# Covering an exposed sheet on an ATP synthase delta/epsilon domain

An exposed β-sheet poses an awkward chemical problem, because hydrophobic side chains lie among polar ones, and covering the former risks stripping water from the latter. The target here was such a surface, on the ATP synthase F1 complex delta/epsilon subunit N-terminal domain-containing protein from Bacteroidota. All structures and binding effects below are model predictions, and experiments might show something different.

Target sequence: MEVHIISPEGDVFQGTADAVFLPGTLGGFEVLDGHAPLVSTLGKGQVLVRRAAGFSDARMREGLAPQGEGTELSLEVSSGVAQTSEGRLTVLID

Starting minibinder, 91 residues: MKIIIFEMTGEEALEALAQYDVTKFPSTEDRIITARLKDKETGQKFAALIEFSEDYETNPNATATAYILYPKGAKPPKDHFLPNFQIRIER

Co-folded model of the target and the binder:
Amino acid sequence: MEVHIISPEGDVFQGTADAVFLPGTLGGFEVLDGHAPLVSTLGKGQVLVRRAAGFSDARMREGLAPQGEGTELSLEVSSGVAQTSEGRLTVLID
Amino acid sequence: MKIIIFEMTGEEALEALAQYDVTKFPSTEDRIITARLKDKETGQKFAALIEFSEDYETNPNATATAYILYPKGAKPPKDHFLPNFQIRIER
Repeated sequence: MEVHIISPEGDVFQGTADAVFLPGTLGGFEVLDGHAPLVSTLGKGQVLVRRAAGFSDARMREGLAPQGEGTELSLEVSSGVAQTSEGRLTVLID
Repeated sequence: MKIIIFEMTGEEALEALAQYDVTKFPSTEDRIITARLKDKETGQKFAALIEFSEDYETNPNATATAYILYPKGAKPPKDHFLPNFQIRIER
């Protein structure tokens, strides 16, 4: 699954992921490859990006460091919107 | 900071976008515009996702929902609207 996370100030993350957890305003949810198309608002929480193969080929904002032996990336957000379609996930965060 | 949501016509959304410095991102959906925007006069940066009810290039009756996101610590407009998105409604 291709993932692109952006903010008003610039790009945050671009790469592939196995799953992304998003703090939806109606409750947390997870996006996997093949997820049905949607647009969903995000509230305060963490966006969690998982890739078993790690993130060595990803581009990410300065200061971001994967955890969980390099397989998990966590971003703290207060608001946002996520859009999924055709094996792609785009997330706008503050 | 909370996300700000506007409902408008597709035409109003396109007119509003034309008033900013816009960097669009690739989308697999013809009815989705995702962009970073910058106010030409104030320099205020924000991001937007605009969802049209259908393909806005082929249907003049499309409606739009704009999801607007300001940077952390930014102060959105007093009325929580982007003035340029509502120029046809305000006097």

The site combined the target's hydrophobic I6, V39, V81 and L92 with a loop carrying P8, E9 and D11, a polar edge around Q83, S85 and R88, and the C-terminal D94. Each design introduced replacements into the incumbent, the best binder up to that point, and was compared with it.

## The target's P8 loop and central strands

With R36K and F46H, predicted binding was weaker, and the starting binder stayed. Its R36 had lain against target P8 and G10 and formed a salt bridge with D11, whereas lysine only grazed G10. Position 46 hardly reached target P8 either way. Lysine kept the charge, so arginine's longer reach and flat guanidinium may have mattered, though the replacements were not separated.

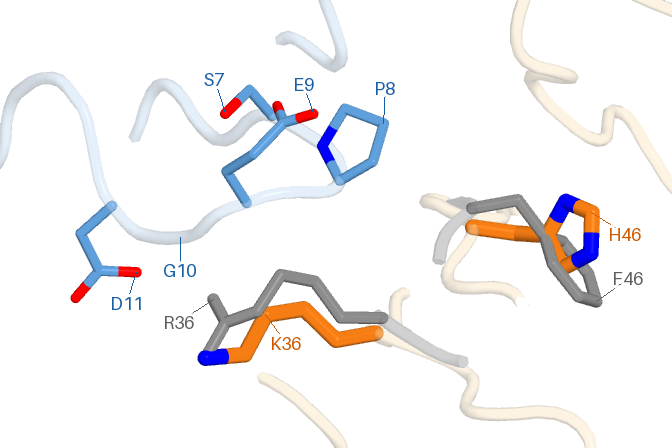
R36K and F46H near target P8, G10 and D11, with old side chains gray, new ones orange and target residues blue. Each close-up shows one of several predicted models, with close polar atoms joined by dashes; the text counts only contacts that most of the models share.

L49Y with E51M made the modelled interaction much weaker, and the pair was dropped. Binder L49 had rested on target V39, V81 and Q83, with E51 also against V39. Afterwards the binder could not be placed reliably, so there were no new contacts to interpret. Leucine's space may have suited tyrosine poorly.

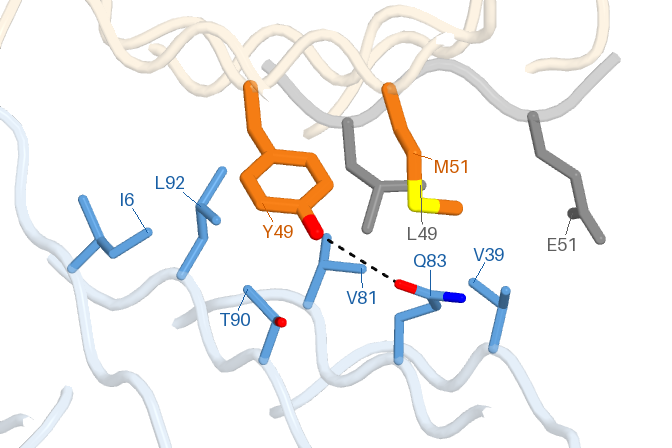
L49Y and E51M with target V39, V81 and Q83.

## The target's S85 edge

M1G, F25I, T28N and E51Q together were expected to help, and this design became the incumbent. G1 kept the backbone hydrogen bond to target S79 and added one to D94. N28 gave up threonine's hydrogen bonds to target S85 and leaned on R88. I25 still covered target H4 and I6, and Q51 still met V39, now without a charge beside that hydrophobic residue. No single replacement could be credited.

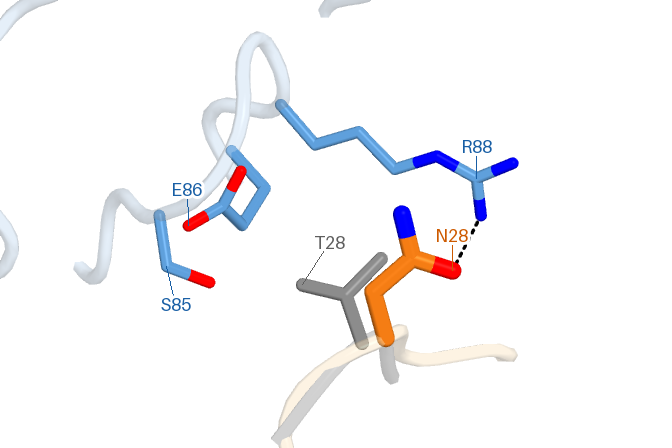
T28N beside target S85, E86 and R88.

I3L, K24E, N28P and Q51E left predicted binding about the same and were not kept. Binder residue 3 shifted from target G80 and V81 to T41, P28 spread over target S85, E86 and R88, and residue 24 made no lasting contact. Glutamate returned to target V39 without a net penalty, which cautioned against attributing the previous gain to charge removal alone.

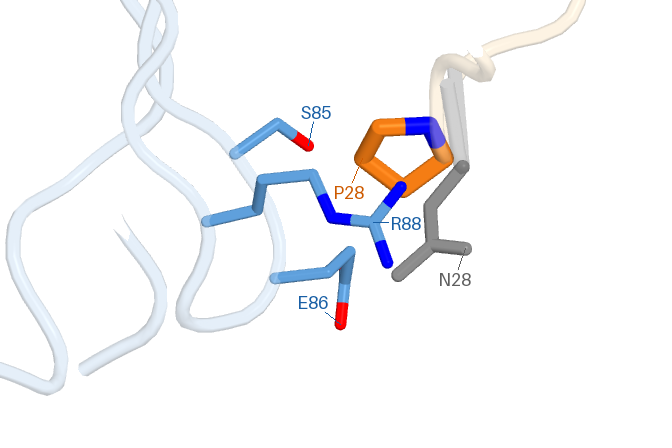
N28P beside target S85, E86 and R88.

## The target's P8 loop and C-terminus

The modelled interaction was essentially unchanged by K2R and P71K, so the incumbent stood. R2 made a backbone hydrogen bond to target S79, which lysine had only skimmed, but binder G1 lost its bond to D94. K71 gave up proline's contact with target P8 and formed no salt bridge with the nearby acids.

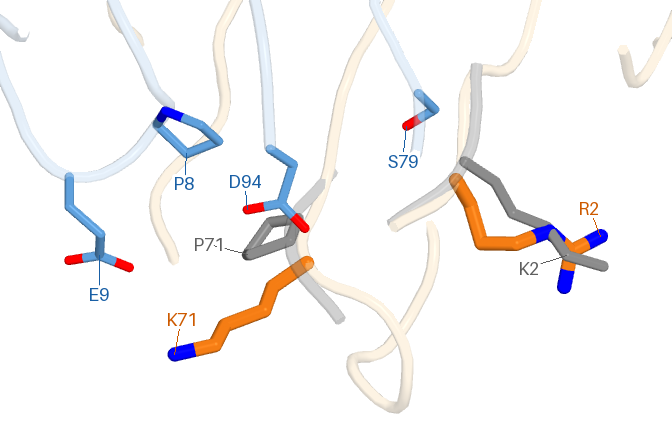
P71K and K2R with target P8, E9, S79 and D94.

F46V and P71E were likewise expected to make little difference and were set aside. Residue 46 remained marginal to target P8. E71 lay against target P8 and E9, bringing like charges together, while binder K72 gained a backbone hydrogen bond to E9. Water at this rim may have softened the repulsion.

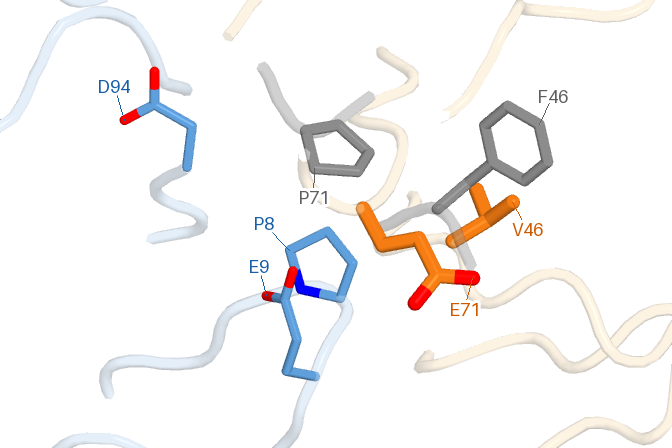
P71E and F46V near target P8, E9 and D94.

## Across the target's sheet

Predicted binding weakened with T34Y, R36M, A47Q and R91I, and none was retained. Y34 left target L92 for Q83 and T90, hydrogen bonding to Q83. Q47 added target S7 to alanine's contacts with P8 and L92, and I91 reached target T25 and T41. M36, however, lay on target P8 and could not preserve the D11 salt bridge. That loss, or placing a polar amide against L92, may have outweighed the additions.

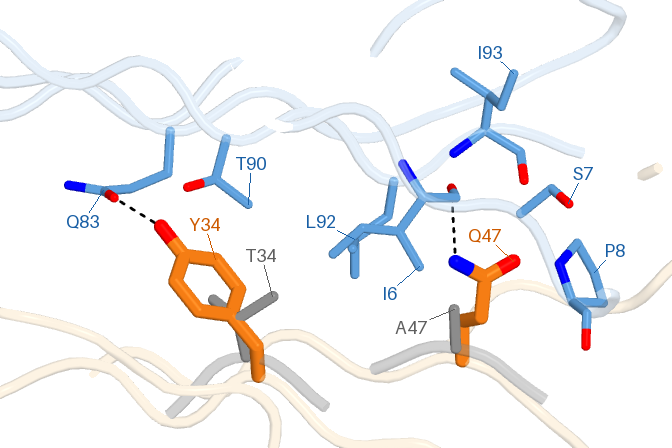
A47Q and T34Y with target S7, P8, Q83, T90 and L92.

I25R, F46Y, Y67W and P71A were expected to hurt badly and were discarded. R25 abandoned the target H4 and I6 patch that both phenylalanine and isoleucine had covered. W67 kept target V39 and V81 but lost T41, A71 slipped off P8, and Y46 stayed peripheral. Uncovering the patch and enlarging a central aromatic were both plausible costs.

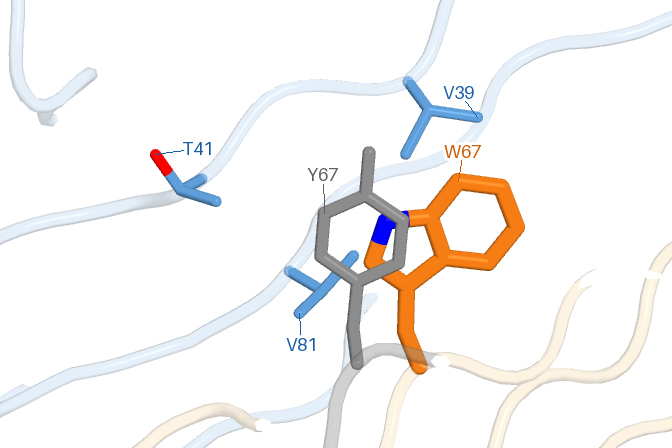
Y67W against target V39, T41 and V81.

The modelled interaction got stronger with I3L and T34I, which entered the incumbent. L3 again moved to target T41, and I34 traded target L92 for Q83 and T90, whose side-chain carbons offer a hydrophobic group some purchase. Binder S27 gained a backbone hydrogen bond to target Q83, although G1 lost its bond to S79. Because I3L had appeared in a neutral design, T34I seemed the likelier contributor, but it was never tested alone.

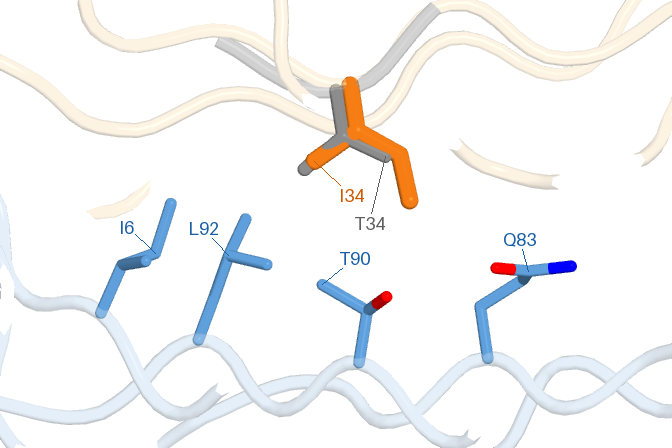
T34I among target I6, Q83, T90 and L92.

I5V and P71A produced no appreciable change in predicted binding and were passed over. Binder residue 5 lost a faint contact with target T41, and A71 only brushed P8 and E9. With lysine, glutamate and alanine each tolerated in some design, position 71 appeared undemanding.

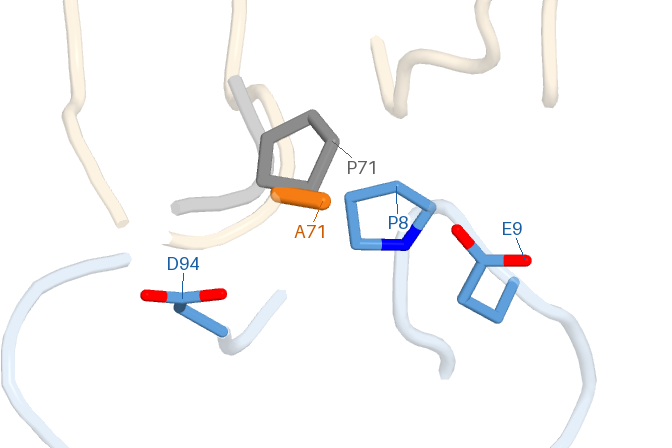
P71A near target P8, E9 and D94.

L49M with L69Y gave much weaker predicted binding, leaving the incumbent in place. M49 retained leucine's partners, target V39, V81 and Q83. Y69 hydrogen bonded to target S79 and D94 but no longer covered L92. The contacts alone did not explain so large a fall, though methionine's flexibility or the lost hydrophobic cover could have contributed.

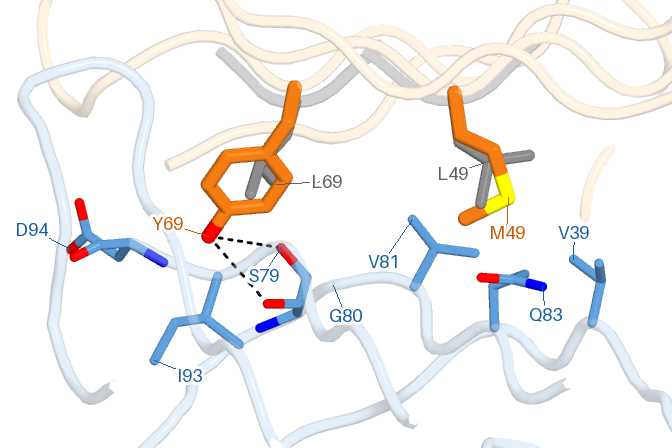
L69Y and L49M with target V39, S79, V81, Q83 and D94.

## The target's polar edge and V39

The modelled interaction became far weaker with P26K, E29Y, K45I and Q51V, all of which were dropped. Binder P26 had rested on target R88 and made a backbone hydrogen bond to it; K26, sharing that arginine's charge, did neither. Y29 exchanged a hydrogen bond with target S85 for contact with R88, and binder S27 lost its bond to Q83. I45 and V51 drew back from target P8 and V39 respectively, so the losses extended across the site.

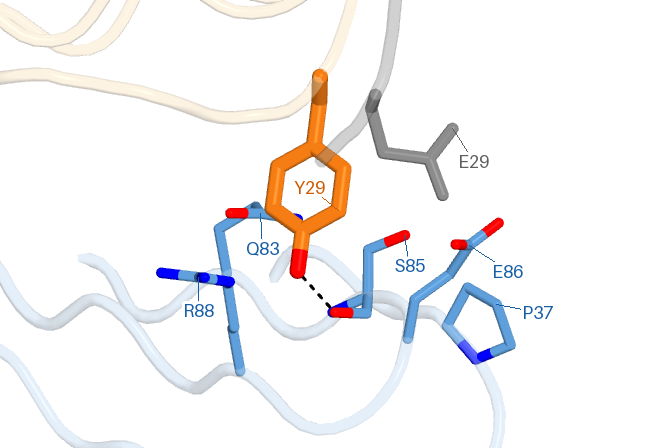
E29Y near target Q83, S85, E86 and R88.

L3N, K45Y, L49V and Q51N were expected to hurt severely and went no further. The original residues had covered target T41, P8, V39, V81 and Q83, but the new binder had no dependable docking position. Shorter side chains at 49 and 51 might have left V39 poorly covered, although the other replacements prevented a clear assignment.

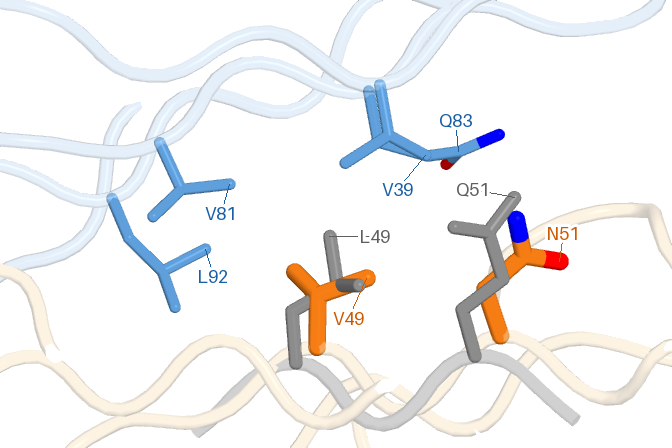
L49V and Q51N with target V39, V81 and Q83.

Predicted binding held roughly level with P26V and N28D, and the incumbent remained. V26 moved from target R88 to I6, while D28 lost steady contact. Binder E29 swapped its hydrogen bond to target S85 for a salt bridge with R88, perhaps compensating. Proline at 26 was therefore apparently dispensable in this combination.

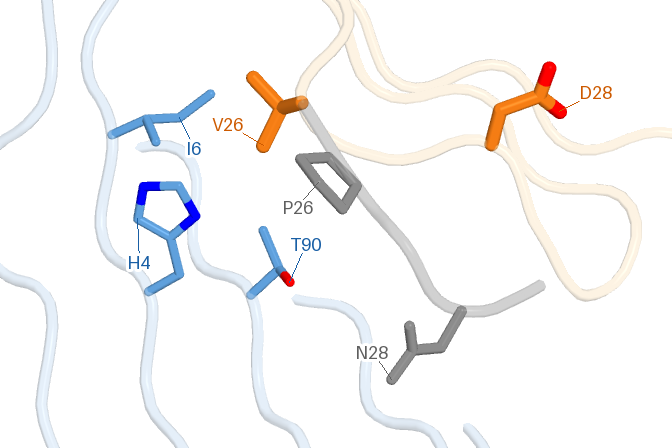
P26V and N28D near target H4, I6 and T90, with the old binder superimposed on the new pose.

E7D and E29D strengthened the modelled interaction and were carried forward. Residue 7 had no stable target contact before or after. D29 lost glutamate's hydrogen bond to target S85 and only skimmed Q83 and S85, but binder N28 now bonded to the backbone of target E86, and K72 met D94. The shorter acid may have let its loop settle differently, though an indirect effect of D7 remained possible.

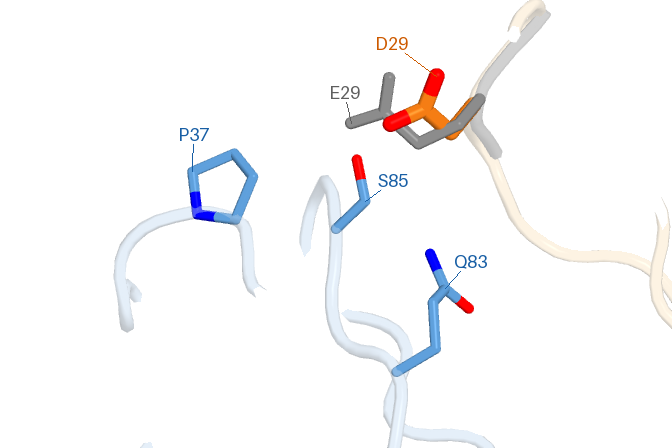
E29D near target P37, Q83 and S85.

## The target's S79 corner and flanking loops

G1R and Q51M were expected to hurt, so the incumbent was retained. R1 lost glycine's backbone hydrogen bond to target S79, while M51 stayed on V39. Binder L69 also lost target S79 and G80, and K72 left D94, suggesting that this corner had shifted.

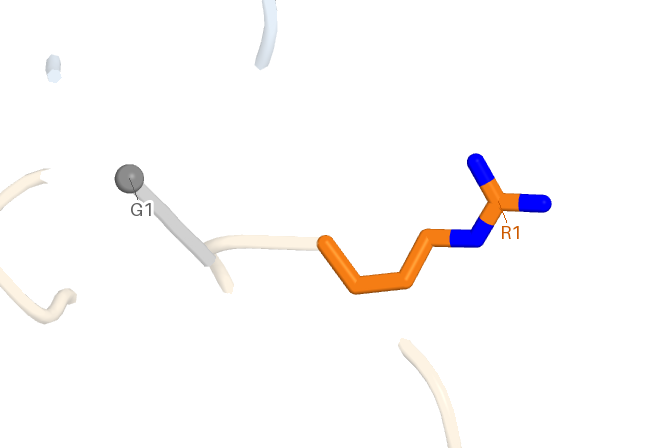
G1R, with the old binder superimposed on the new pose and no target residue close enough to draw.

With A47L and L69V, the modelled interaction stayed much as it was, and neither was adopted. L47 added target I6 and S7 to its contacts with P8 and L92. The smaller V69 touched target P8 and D94 but released S79, G80, L92 and I93. More hydrophobic cover at one position may have offset less at the other.

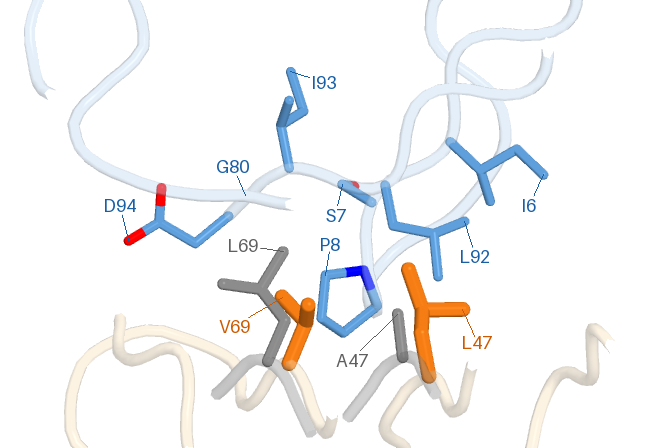
L69V and A47L with target I6, P8, L92, I93 and D94.

Predicted binding was far weaker with I25F, N28S, D29E and I34V, and they were rejected. F25 still covered target H4 and I6, and the side chains of S28 and E29 both hydrogen bonded to S85. However, residue 28 lost its bond to target E86, V34 lost Q83, and binder P26 and S27 lost their backbone bonds to R88 and Q83. The loop's backbone fit plausibly mattered more than the added side-chain bonds.

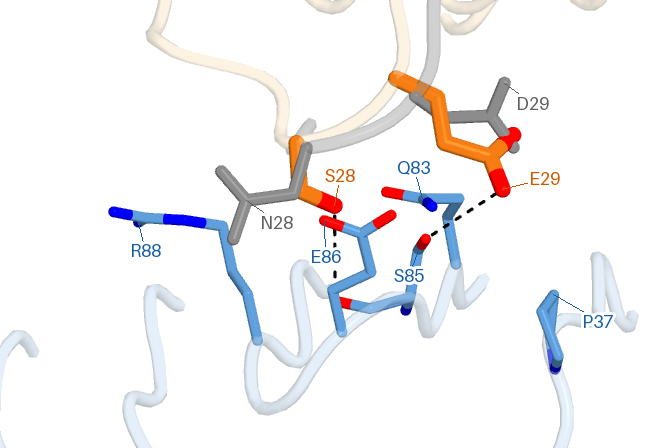
N28S and D29E near target Q83, S85, E86 and R88.

## What the target's surface asked of a binder

The best design came from E7D and E29D, and also carried M1G, I3L, F25I, T28N, T34I and E51Q. Its modelled interface was confident, and its predicted binding was far stronger than the start's.

Final sequence: GKLIIFDMTGEEALEALAQYDVTKIPSNDDRIIIARLKDKETGQKFAALIQFSEDYETNPNATATAYILYPKGAKPPKDHFLPNFQIRIER

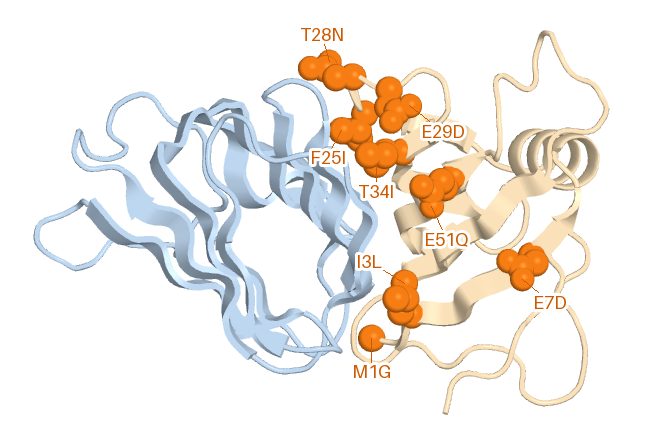
The final complex, target pale blue and binder pale orange, with side chains that differ from the start as orange spheres.

The predictions favored hydrophobic cover of the sheet: binder L49 and Y67 over target V39 and V81, L3 on T41, I25 on H4 and I6, I34 on Q83 and T90, and aliphatic residues at 47 and 69 near L92. Every design replacing L49 had much weaker predicted binding, though always with other changes present.

At the polar edge, they favored a binder loop at 26 to 28 making backbone hydrogen bonds to target Q83, S85 and R88, with a short acid at 29. Glycine suited binder position 1 and glutamine or glutamate suited 51, while 71 was permissive. Arginine was preferred at 36, even though its salt bridge to target D11 was absent from the final model.

Within the limits of grouped replacements, the predictions argued against larger aromatics at binder positions 49, 67 and 69, positive charges at 25 and 26, and extra side-chain hydrogen bonds gained at the expense of hydrophobic cover or backbone fit.